# Substitutions in a nanobody directed at an HMA domain

The target, an HMA domain-containing protein from Actinomycetota: MADLVTTRFTTTGMHCGSCSMLIQMSLEDIEGVESVLADNATGLTEVVYDPDLTNPGAIVHEIVKVGYGAEVAD

The starting binder, a nanobody (VHH): QVKLQQSGGGLVQPGGSLRLSCAASESLDDILLAGWYRQAPGNQRELVATIISTGRTRYADSVKGRFTISRDNAKNTVYLQMNNLEPGDTAVYYCNLLVRYEGRYPEDYWGQGTQVTVSS

The predicted pose of the binder on its target:
């Protein structure tokens, strides 16, 4: 059983349901990502992942690549 | 600005097929996500199918195995192939595109709607 980490990200520009769907589907393609919940009402994206396979920097990079702002939330 | 023109709806008998089209005024390479939604009278608009720029798709459980979303980049067109139609598929179908722009966040656009009616 993999040791999974949950990290929350502040995602800027995610203003519609299509935006959150794109982010969820894009992050789910990252190897090691188990689940994604992108909430356009709050601007928060919560990702559960295997830290041996991916990391917050890779996740931020993907969110930025598809056109949004992202940083790790406290 | 992206402009969307929908076509392909109509009246069909149960078990029949229709292909919905949504022609975009911009290259599909600028389109991050395409989706089809539907709304029957008295109901909220619901997601039917989506496809993102990588080719990954997602479908509502009610249409899995019967509907297929696809893109034709040469024609700047997104399709919804609907097979084995049932009366419960009767609705107005809307295409939705999420477009990437430099210097601002992506924006979504909606087609005008296409009526699909499944009845004997």
């Amino acid at each position: 059983m993999a040791d999974l980490v949950t990290t929350r990200f502040t995602t800027t520009g995610m203003h519609c349901g299509s935006c959150s769907m794109l982010i969820q589907m894009s992050l789910e393609d990252i190897e090691g990502v188990e689940s994604v919940l992108a909430d356009n009402a709050t601007g928060l994206t919560e990702v559960v992942y295997d830290p041996d396979l991916t990391n917050p920097g890779a996740i931020v990079h993907e969110i930025v690549k598809v056109g949004y702002g992202a940083e790790v939330a406290d | 600005q992206v402009k969307l023109q929908q076509s392909g709806g109509g009246l069909v008998q149960p078990g029949g097929s229709l292909r919905l089209s949504c022609a975009a005024s911009e290259s599909l390479d600028d389109i991050l996500l395409a989706g089809w939604y539907r709304q029957a009278p008295g109901n909220q608009r619901e997601l039917v199918a989506t496809i993102i720029s990588t080719g990954r798709t997602r479908y509502a459980d009610s249409v899995k195995g019967r509907f297929t979303i696809s893109r034709d980049n040469a024609k700047n067109t997104v399709y919804l192939q609907m097979n084995n139609l049932e009366p419960g598929d009767t609705a107005v179908y809307y295409c939705n595109l999420l477009v990437r722009y430099e210097g601002r966040y992506p924006e979504d656009y909606w087609g005008q709607g296409t009526q699909v009616t499944v009845s004997s």

The site centers on the target's helical residues Ser18, Met21, Leu22 and Met25, with acidic Glu28 and Asp29 further along. It also includes helical Lys65 and Val66, strand residue Thr12, and loop residues Gly13, Cys16, Gly67 and Tyr68.

All structures here are modeled, so every binding effect is a prediction, not a measurement. Each round alters the template, the best binder so far, whose residues are numbered sequentially rather than by an antibody scheme.

## Round 1

Together, Thr57 to Asn, Leu98 to Asp and Tyr105 to Leu are predicted to weaken binding greatly. No reliable pose emerges. In the template, CDR3's Leu98 packs against target Ser18, Cys19 and Leu22, so aspartate may bury a charge there, though the other substitutions could contribute.

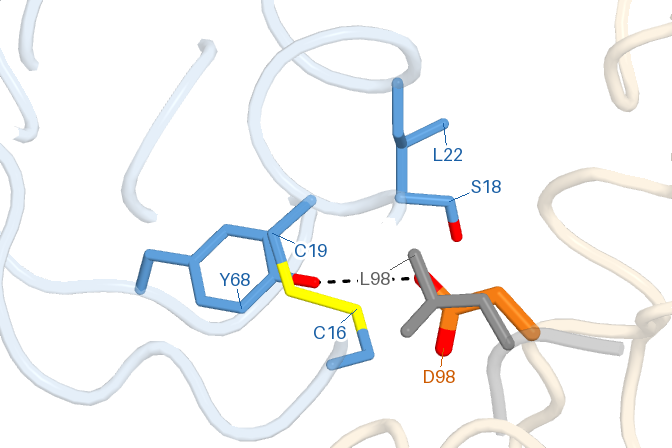
Leu98 to Asp near target Ser18, Cys19 and Leu22, with the old side chain gray, the new orange and target residues blue. In every panel, a dashed line is a polar contact in that particular model; only those that persist from model to model count as bonds in the text.

## Round 2

Two changes are made in CDR3: Asn96 to His and Arg100 to Asn. The predicted outcome is a steep decline. Position 96 loses its hydrogen bond to target Ser18, and position 100 its bond to the target's Lys65 backbone. Binder Asp108 picks up Ser18, apparently without compensating.

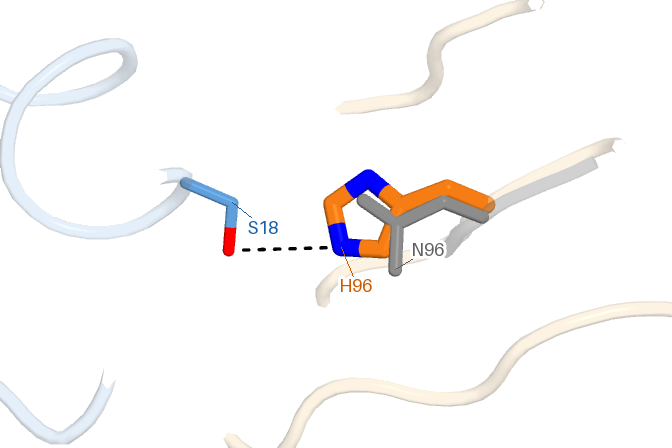
Asn96 to His beside target Ser18.

## Round 3

The next variant carries Leu32 to Gly, Leu33 to Gln and Asn96 to Ser; the computed verdict is detrimental. Both CDR1 leucines give up their packing on target Leu22. Gln33 hydrogen-bonds to target Ser18, but Ser96 scarcely reaches it, so nonpolar contact is lost for little polar gain.

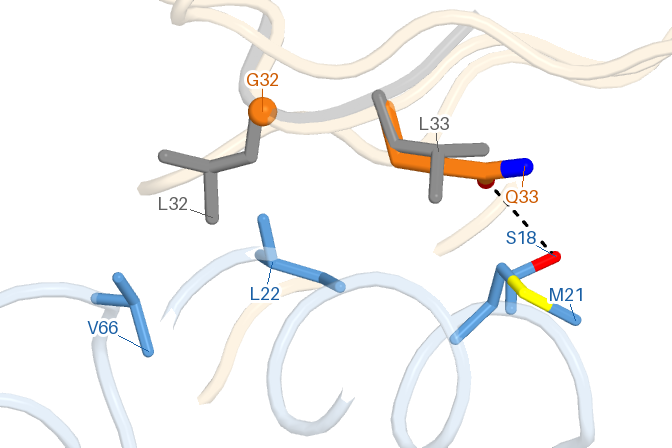
Leu33 to Gln and Leu32 to Gly near target Ser18, Met21 and Leu22.

## Round 4

Leu33 to Phe, Asn96 to Ser and Pro106 to Asn, placed in the template, shift predicted binding unfavorably. Phe33 trades target Leu22 for Ser18, and Ser96 again lacks asparagine's hydrogen bond. Asn106 bonds to target Tyr68, but neighboring Tyr105 stops packing on target Thr12 and Gly13.

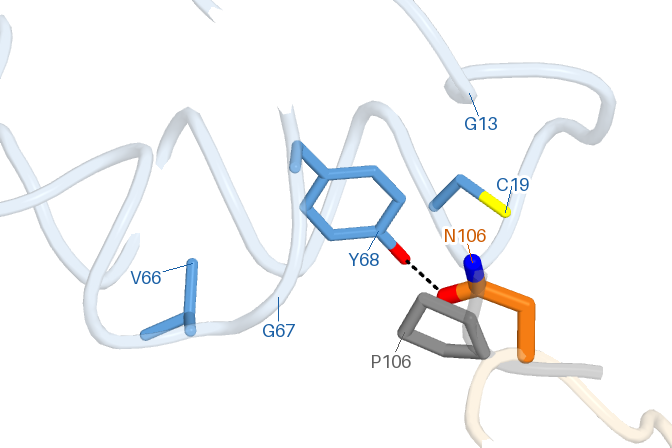
Pro106 to Asn near target Val66, Gly67 and Tyr68.

## Round 5

Changing Thr50 to Val and Pro106 to Met seems to hurt modeled binding. CDR2's Val50 gains packing on target Met21 and Met25, and Met106 keeps proline's contacts. However, binder Tyr105 loses its packing, suggesting that proline's rigid ring positions its neighbor.

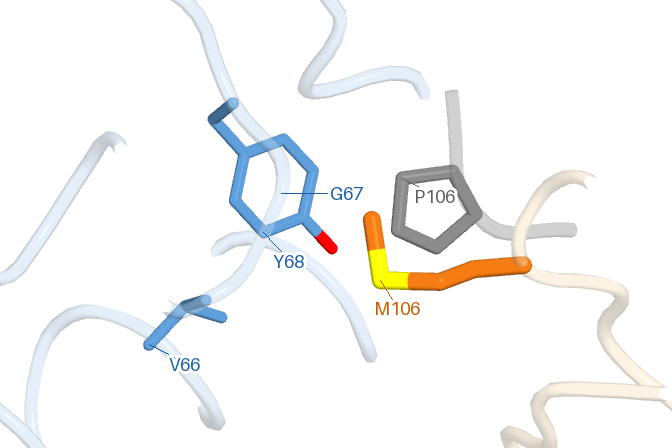
Pro106 to Met near target Gly67 and Tyr68.

## Round 6

If Arg56 to Gly, Arg100 to Trp and Tyr105 to Asp are made, the binder is expected to bind far worse. Glycine forfeits CDR2's salt bridges from position 56 to target Glu28 and Asp29. Trp100 finds no stable contact, and Asp105 abandons target Thr12, Gly13 and Tyr68.

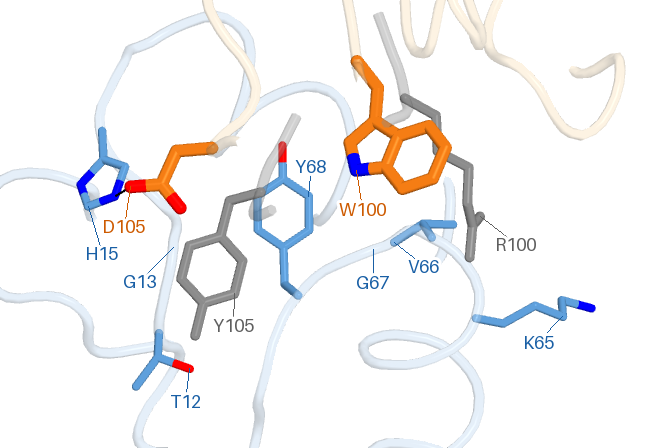
Tyr105 to Asp and Arg100 to Trp near target Thr12, Gly13, Lys65 and Tyr68.

## Round 7

Leu32 to Trp, Arg56 to Met and Arg100 to Met are predicted to weaken binding sharply. The complex cannot be modeled with confidence. Methionine is long but uncharged, so it cannot reproduce Arg56's salt bridges, one of several possible causes.

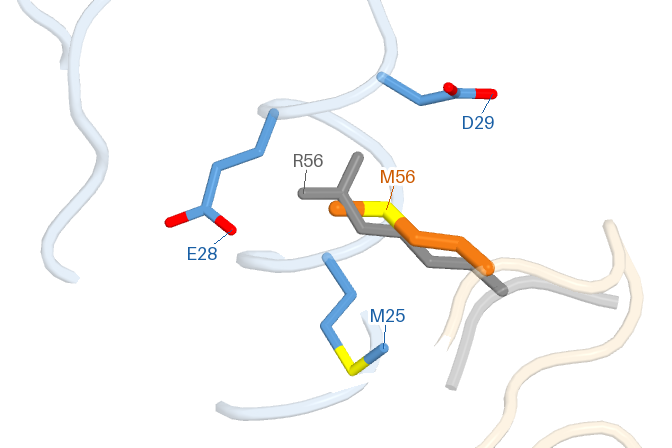
Arg56 to Met near target Met25, Glu28 and Asp29.

## Round 8

CDR1 receives two changes: Leu32 to Ala and Leu33 to Phe. The predicted outcome is an improvement, and this becomes the template. Ala32 still touches target Leu22, while Phe33 spans target Ser18, Met21 and Leu22. In the binder's framework, Tyr37 gains a hydrogen bond to Ser18 and Leu47 packs on Met21. Phe33 also appeared in round 4, so its value may depend on a small neighbor or on keeping Asn96 and Pro106.

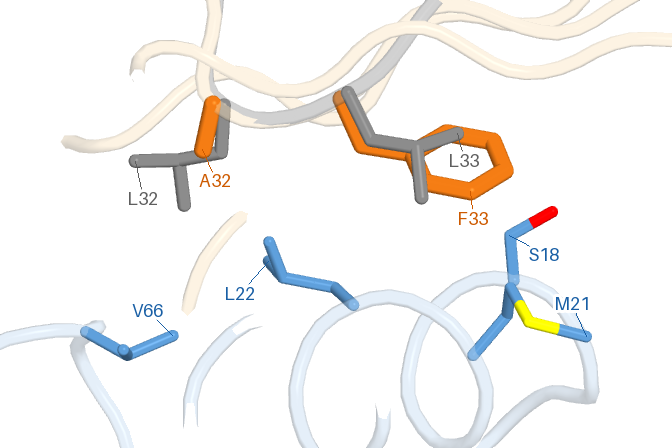
Leu33 to Phe and Leu32 to Ala near target Ser18, Met21 and Leu22.

## Round 9

For Arg58 to Phe with Asp108 to Glu, the computed verdict is beneficial, and both are carried forward. CDR2's Phe58 gives up a salt bridge to target Glu28 but keeps packing on target Met21 and Met25; methionines pair well with aromatic rings. The longer Glu108 reaches target Cys16, which aspartate no longer touched steadily. Binder Thr54 also bonds to target Asp29.

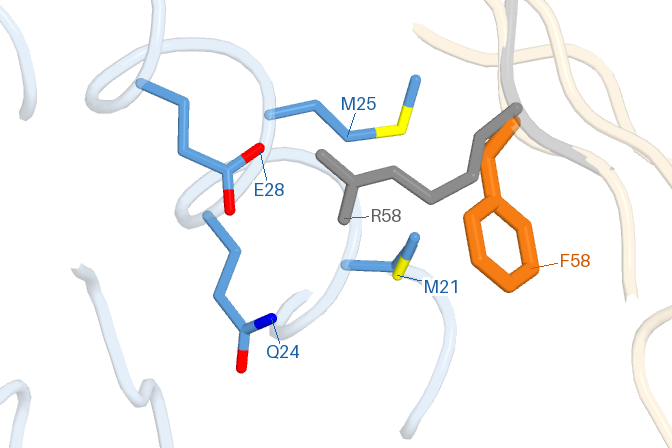
Arg58 to Phe near target Met21, Met25 and Glu28.

## Round 10

Ala32 to Trp, Ile52 to Gln and Arg100 to Tyr shift predicted binding very unfavorably. No dependable pose results. The template's Ile52, in CDR2, rests on target Leu22 and Met25, a nonpolar surface likely to suit glutamine poorly, and tryptophan may crowd position 32.

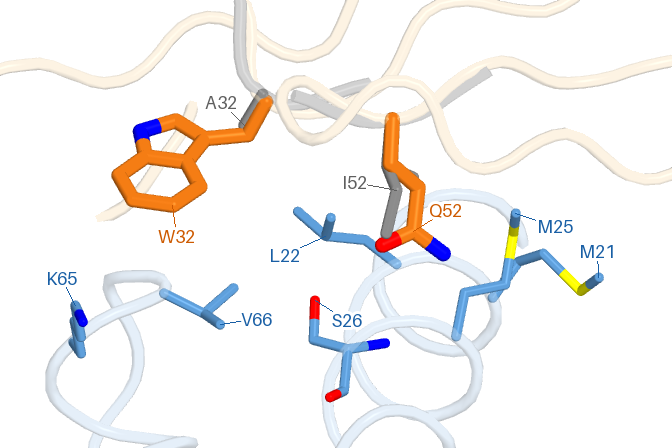
Ile52 to Gln and Ala32 to Trp, overlaid on the template's pose near target Leu22 and Met25.

## Round 11

Changing Phe58 to Asp and Asn96 to Thr seems to hurt modeled binding badly. Aspartate loses the packing on the target's methionines and brings negative charge toward an acidic region. Thr96 barely meets target Ser18, and binder Tyr37 loses its bond there too.

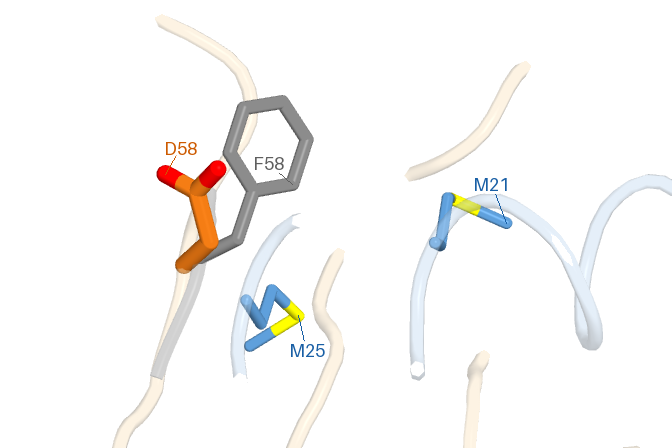
Phe58 to Asp near target Met21 and Met25.

## Round 12

With Ala32 to Phe, Phe58 to Ile and Arg100 to Val, the binder is expected to bind much worse. Phe32 adds contact with target Val66, but Ile58 misses target Met21. Valine cannot offer arginine's hydrogen bonds to the backbone of target Lys65 and Val66.

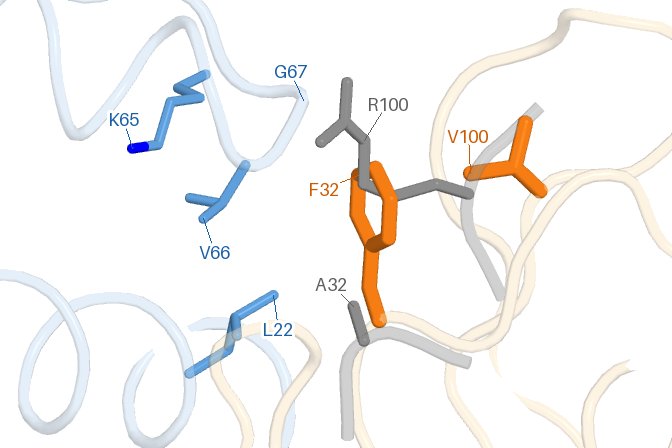
Ala32 to Phe and Arg100 to Val near target Leu22, Lys65 and Val66.

## Round 13

Arg56 to His, Tyr105 to Ile and Glu108 to Met are predicted to weaken binding greatly. The pose is too uncertain to assign contacts. Plausibly, histidine is too short and weakly charged for the target's acidic pair, and isoleucine cannot imitate a flat ring.

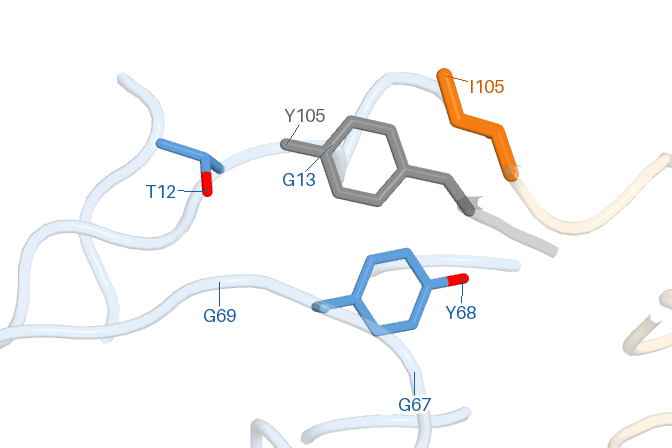
Tyr105 to Ile, overlaid on the template's pose near target Thr12, Gly13 and Tyr68.

## Round 14

Three changes are made: Ser53 to Asp, Arg56 to Lys and Tyr105 to Phe. The predicted outcome is an improvement, giving a new template. Lys56 keeps the salt bridges and adds a hydrogen bond to the target's Met25 backbone. Phe105 preserves tyrosine's packing without its bond to target Thr12, suggesting that the ring matters more than the hydroxyl.

Position 53 has no stable target contact before or after. Binder Thr54 loses its bond to target Asp29, and Arg100 now bonds only to target Val66.

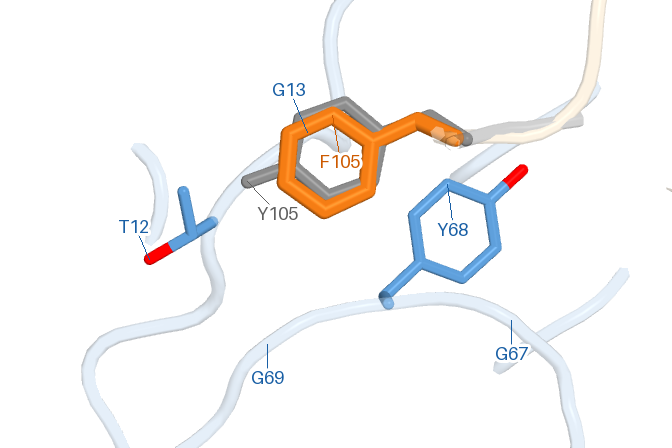
Tyr105 to Phe near target Thr12, Gly13 and Tyr68.

## Round 15

For Phe33 to His, Asn96 to Tyr and Phe105 to Leu, the computed verdict is strongly detrimental. No trustworthy pose is found. Histidine makes a largely nonpolar contact more polar, tyrosine may crowd target Ser18, and leucine removes the ring at 105; their effects cannot be separated.

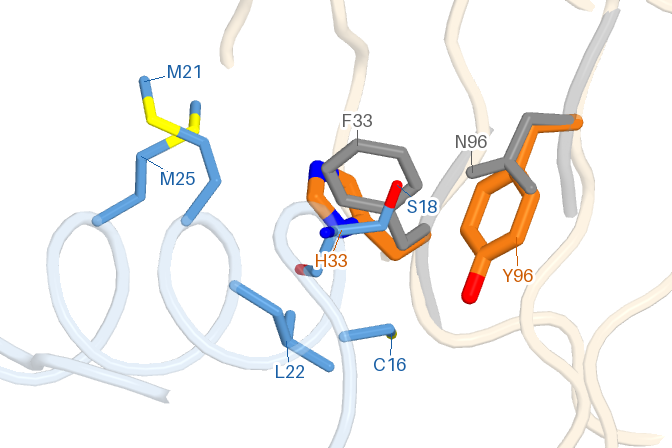
Phe33 to His and Asn96 to Tyr, overlaid on the template's pose near target Ser18, Met21 and Leu22.

## Round 16

Arg100 to Val and Pro106 to Gln shift predicted binding sharply for the worse. Val100 loses the bond to the target's Val66 backbone. Gln106 bonds to that backbone and to target Tyr68, yet binder Phe105 loses its packing, echoing the earlier proline replacements.

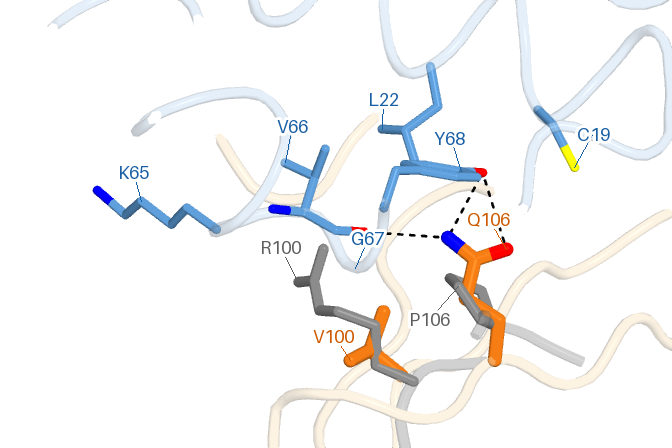
Pro106 to Gln and Arg100 to Val near target Val66, Gly67 and Tyr68.

## Round 17

Changing Phe58 to Arg and Arg100 to Pro seems to hurt modeled binding. Arg58 restores the salt bridge to target Glu28 but loses target Met21. Pro100, having no hydrogen-bond donor, lets go of the target's Val66 backbone.

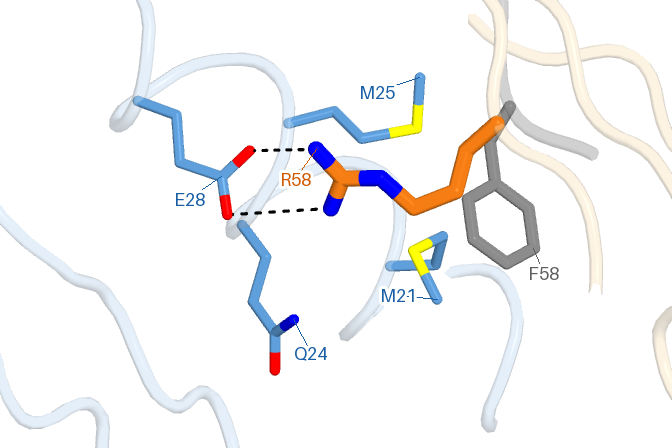
Phe58 to Arg near target Met21, Met25 and Glu28.

## Round 18

If Ala32 to Trp and Ile52 to Leu are made, binding is expected to be far worse. Leu52 keeps isoleucine's contacts, whereas Trp32 leaves target Leu22 for Val66, and binder Arg100 loses its bond there. The bulky ring may displace the arginine.

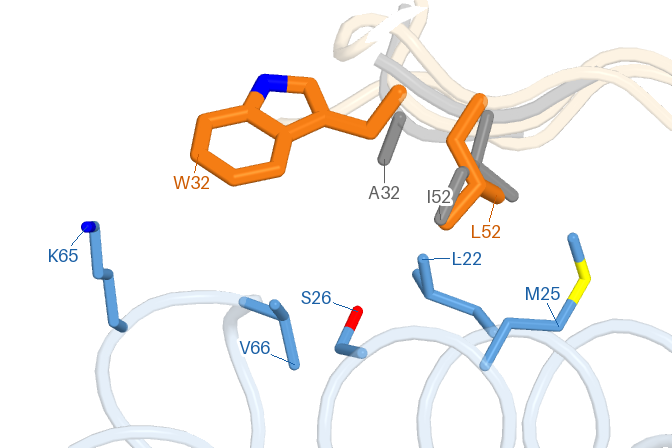
Ile52 to Leu and Ala32 to Trp near target Leu22, Met25 and Val66.

## Round 19

Phe33 to Leu, Ile52 to Val and Lys56 to Ala are predicted to weaken binding greatly. Val52 retains its contacts, but Leu33 no longer covers target Ser18, and binder Tyr37 loses its bond there. Ala56 surrenders the salt bridges and the backbone bond.

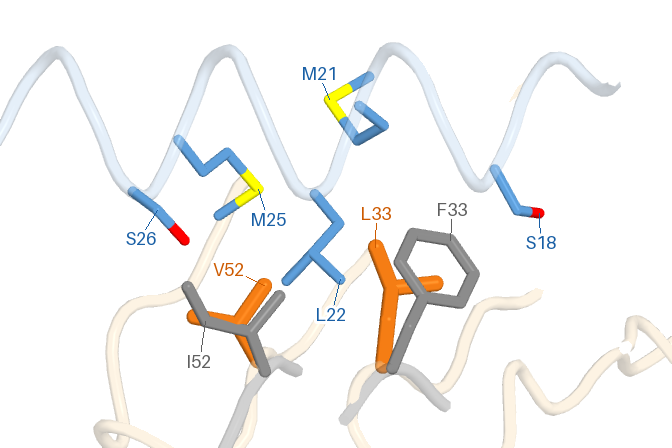
Phe33 to Leu and Ile52 to Val near target Ser18, Met21, Leu22 and Met25.

## What the target wants

The best design, from round 14, is: QVKLQQSGGGLVQPGGSLRLSCAASESLDDIAFAGWYRQAPGNQRELVATIIDTGKTFYADSVKGRFTISRDNAKNTVYLQMNNLEPGDTAVYYCNLLVRYEGRFPEEYWGQGTQVTVSS

It differs from the start at Ala32, Phe33, Asp53, Lys56, Phe58, Phe105 and Glu108, and is predicted to bind far better, with a confidently modeled interface.

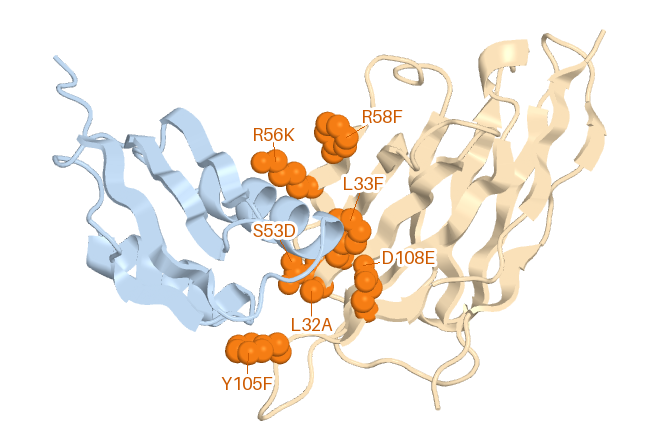
The final complex, with the target pale blue, the binder pale orange and side chains that differ from the start as orange spheres.

Because substitutions came in groups, preferences at single positions are inferences. The predictions favor nonpolar cover over target Met21, Leu22 and Met25, supplied by binder Phe33, Ile52, Phe58 and Leu98, with a small alanine at 32. At the edges, they favor a long, positive side chain at 56 for target Glu28 and Asp29, Asn96 and Tyr37 bonding to target Ser18, Arg100 bonding to the target's Val66 backbone, and Glu108 against target Cys16. Over target Thr12, Gly13 and Tyr68, they favor an aromatic ring at 105, supported by Pro106.

The predictions argue against large rings at 32, polar or acidic residues on the nonpolar patch, and loss of the charge at 56 or the ring at 105. Every variant replacing Asn96, Arg100 or Pro106 is predicted to bind worse, even when new hydrogen bonds form.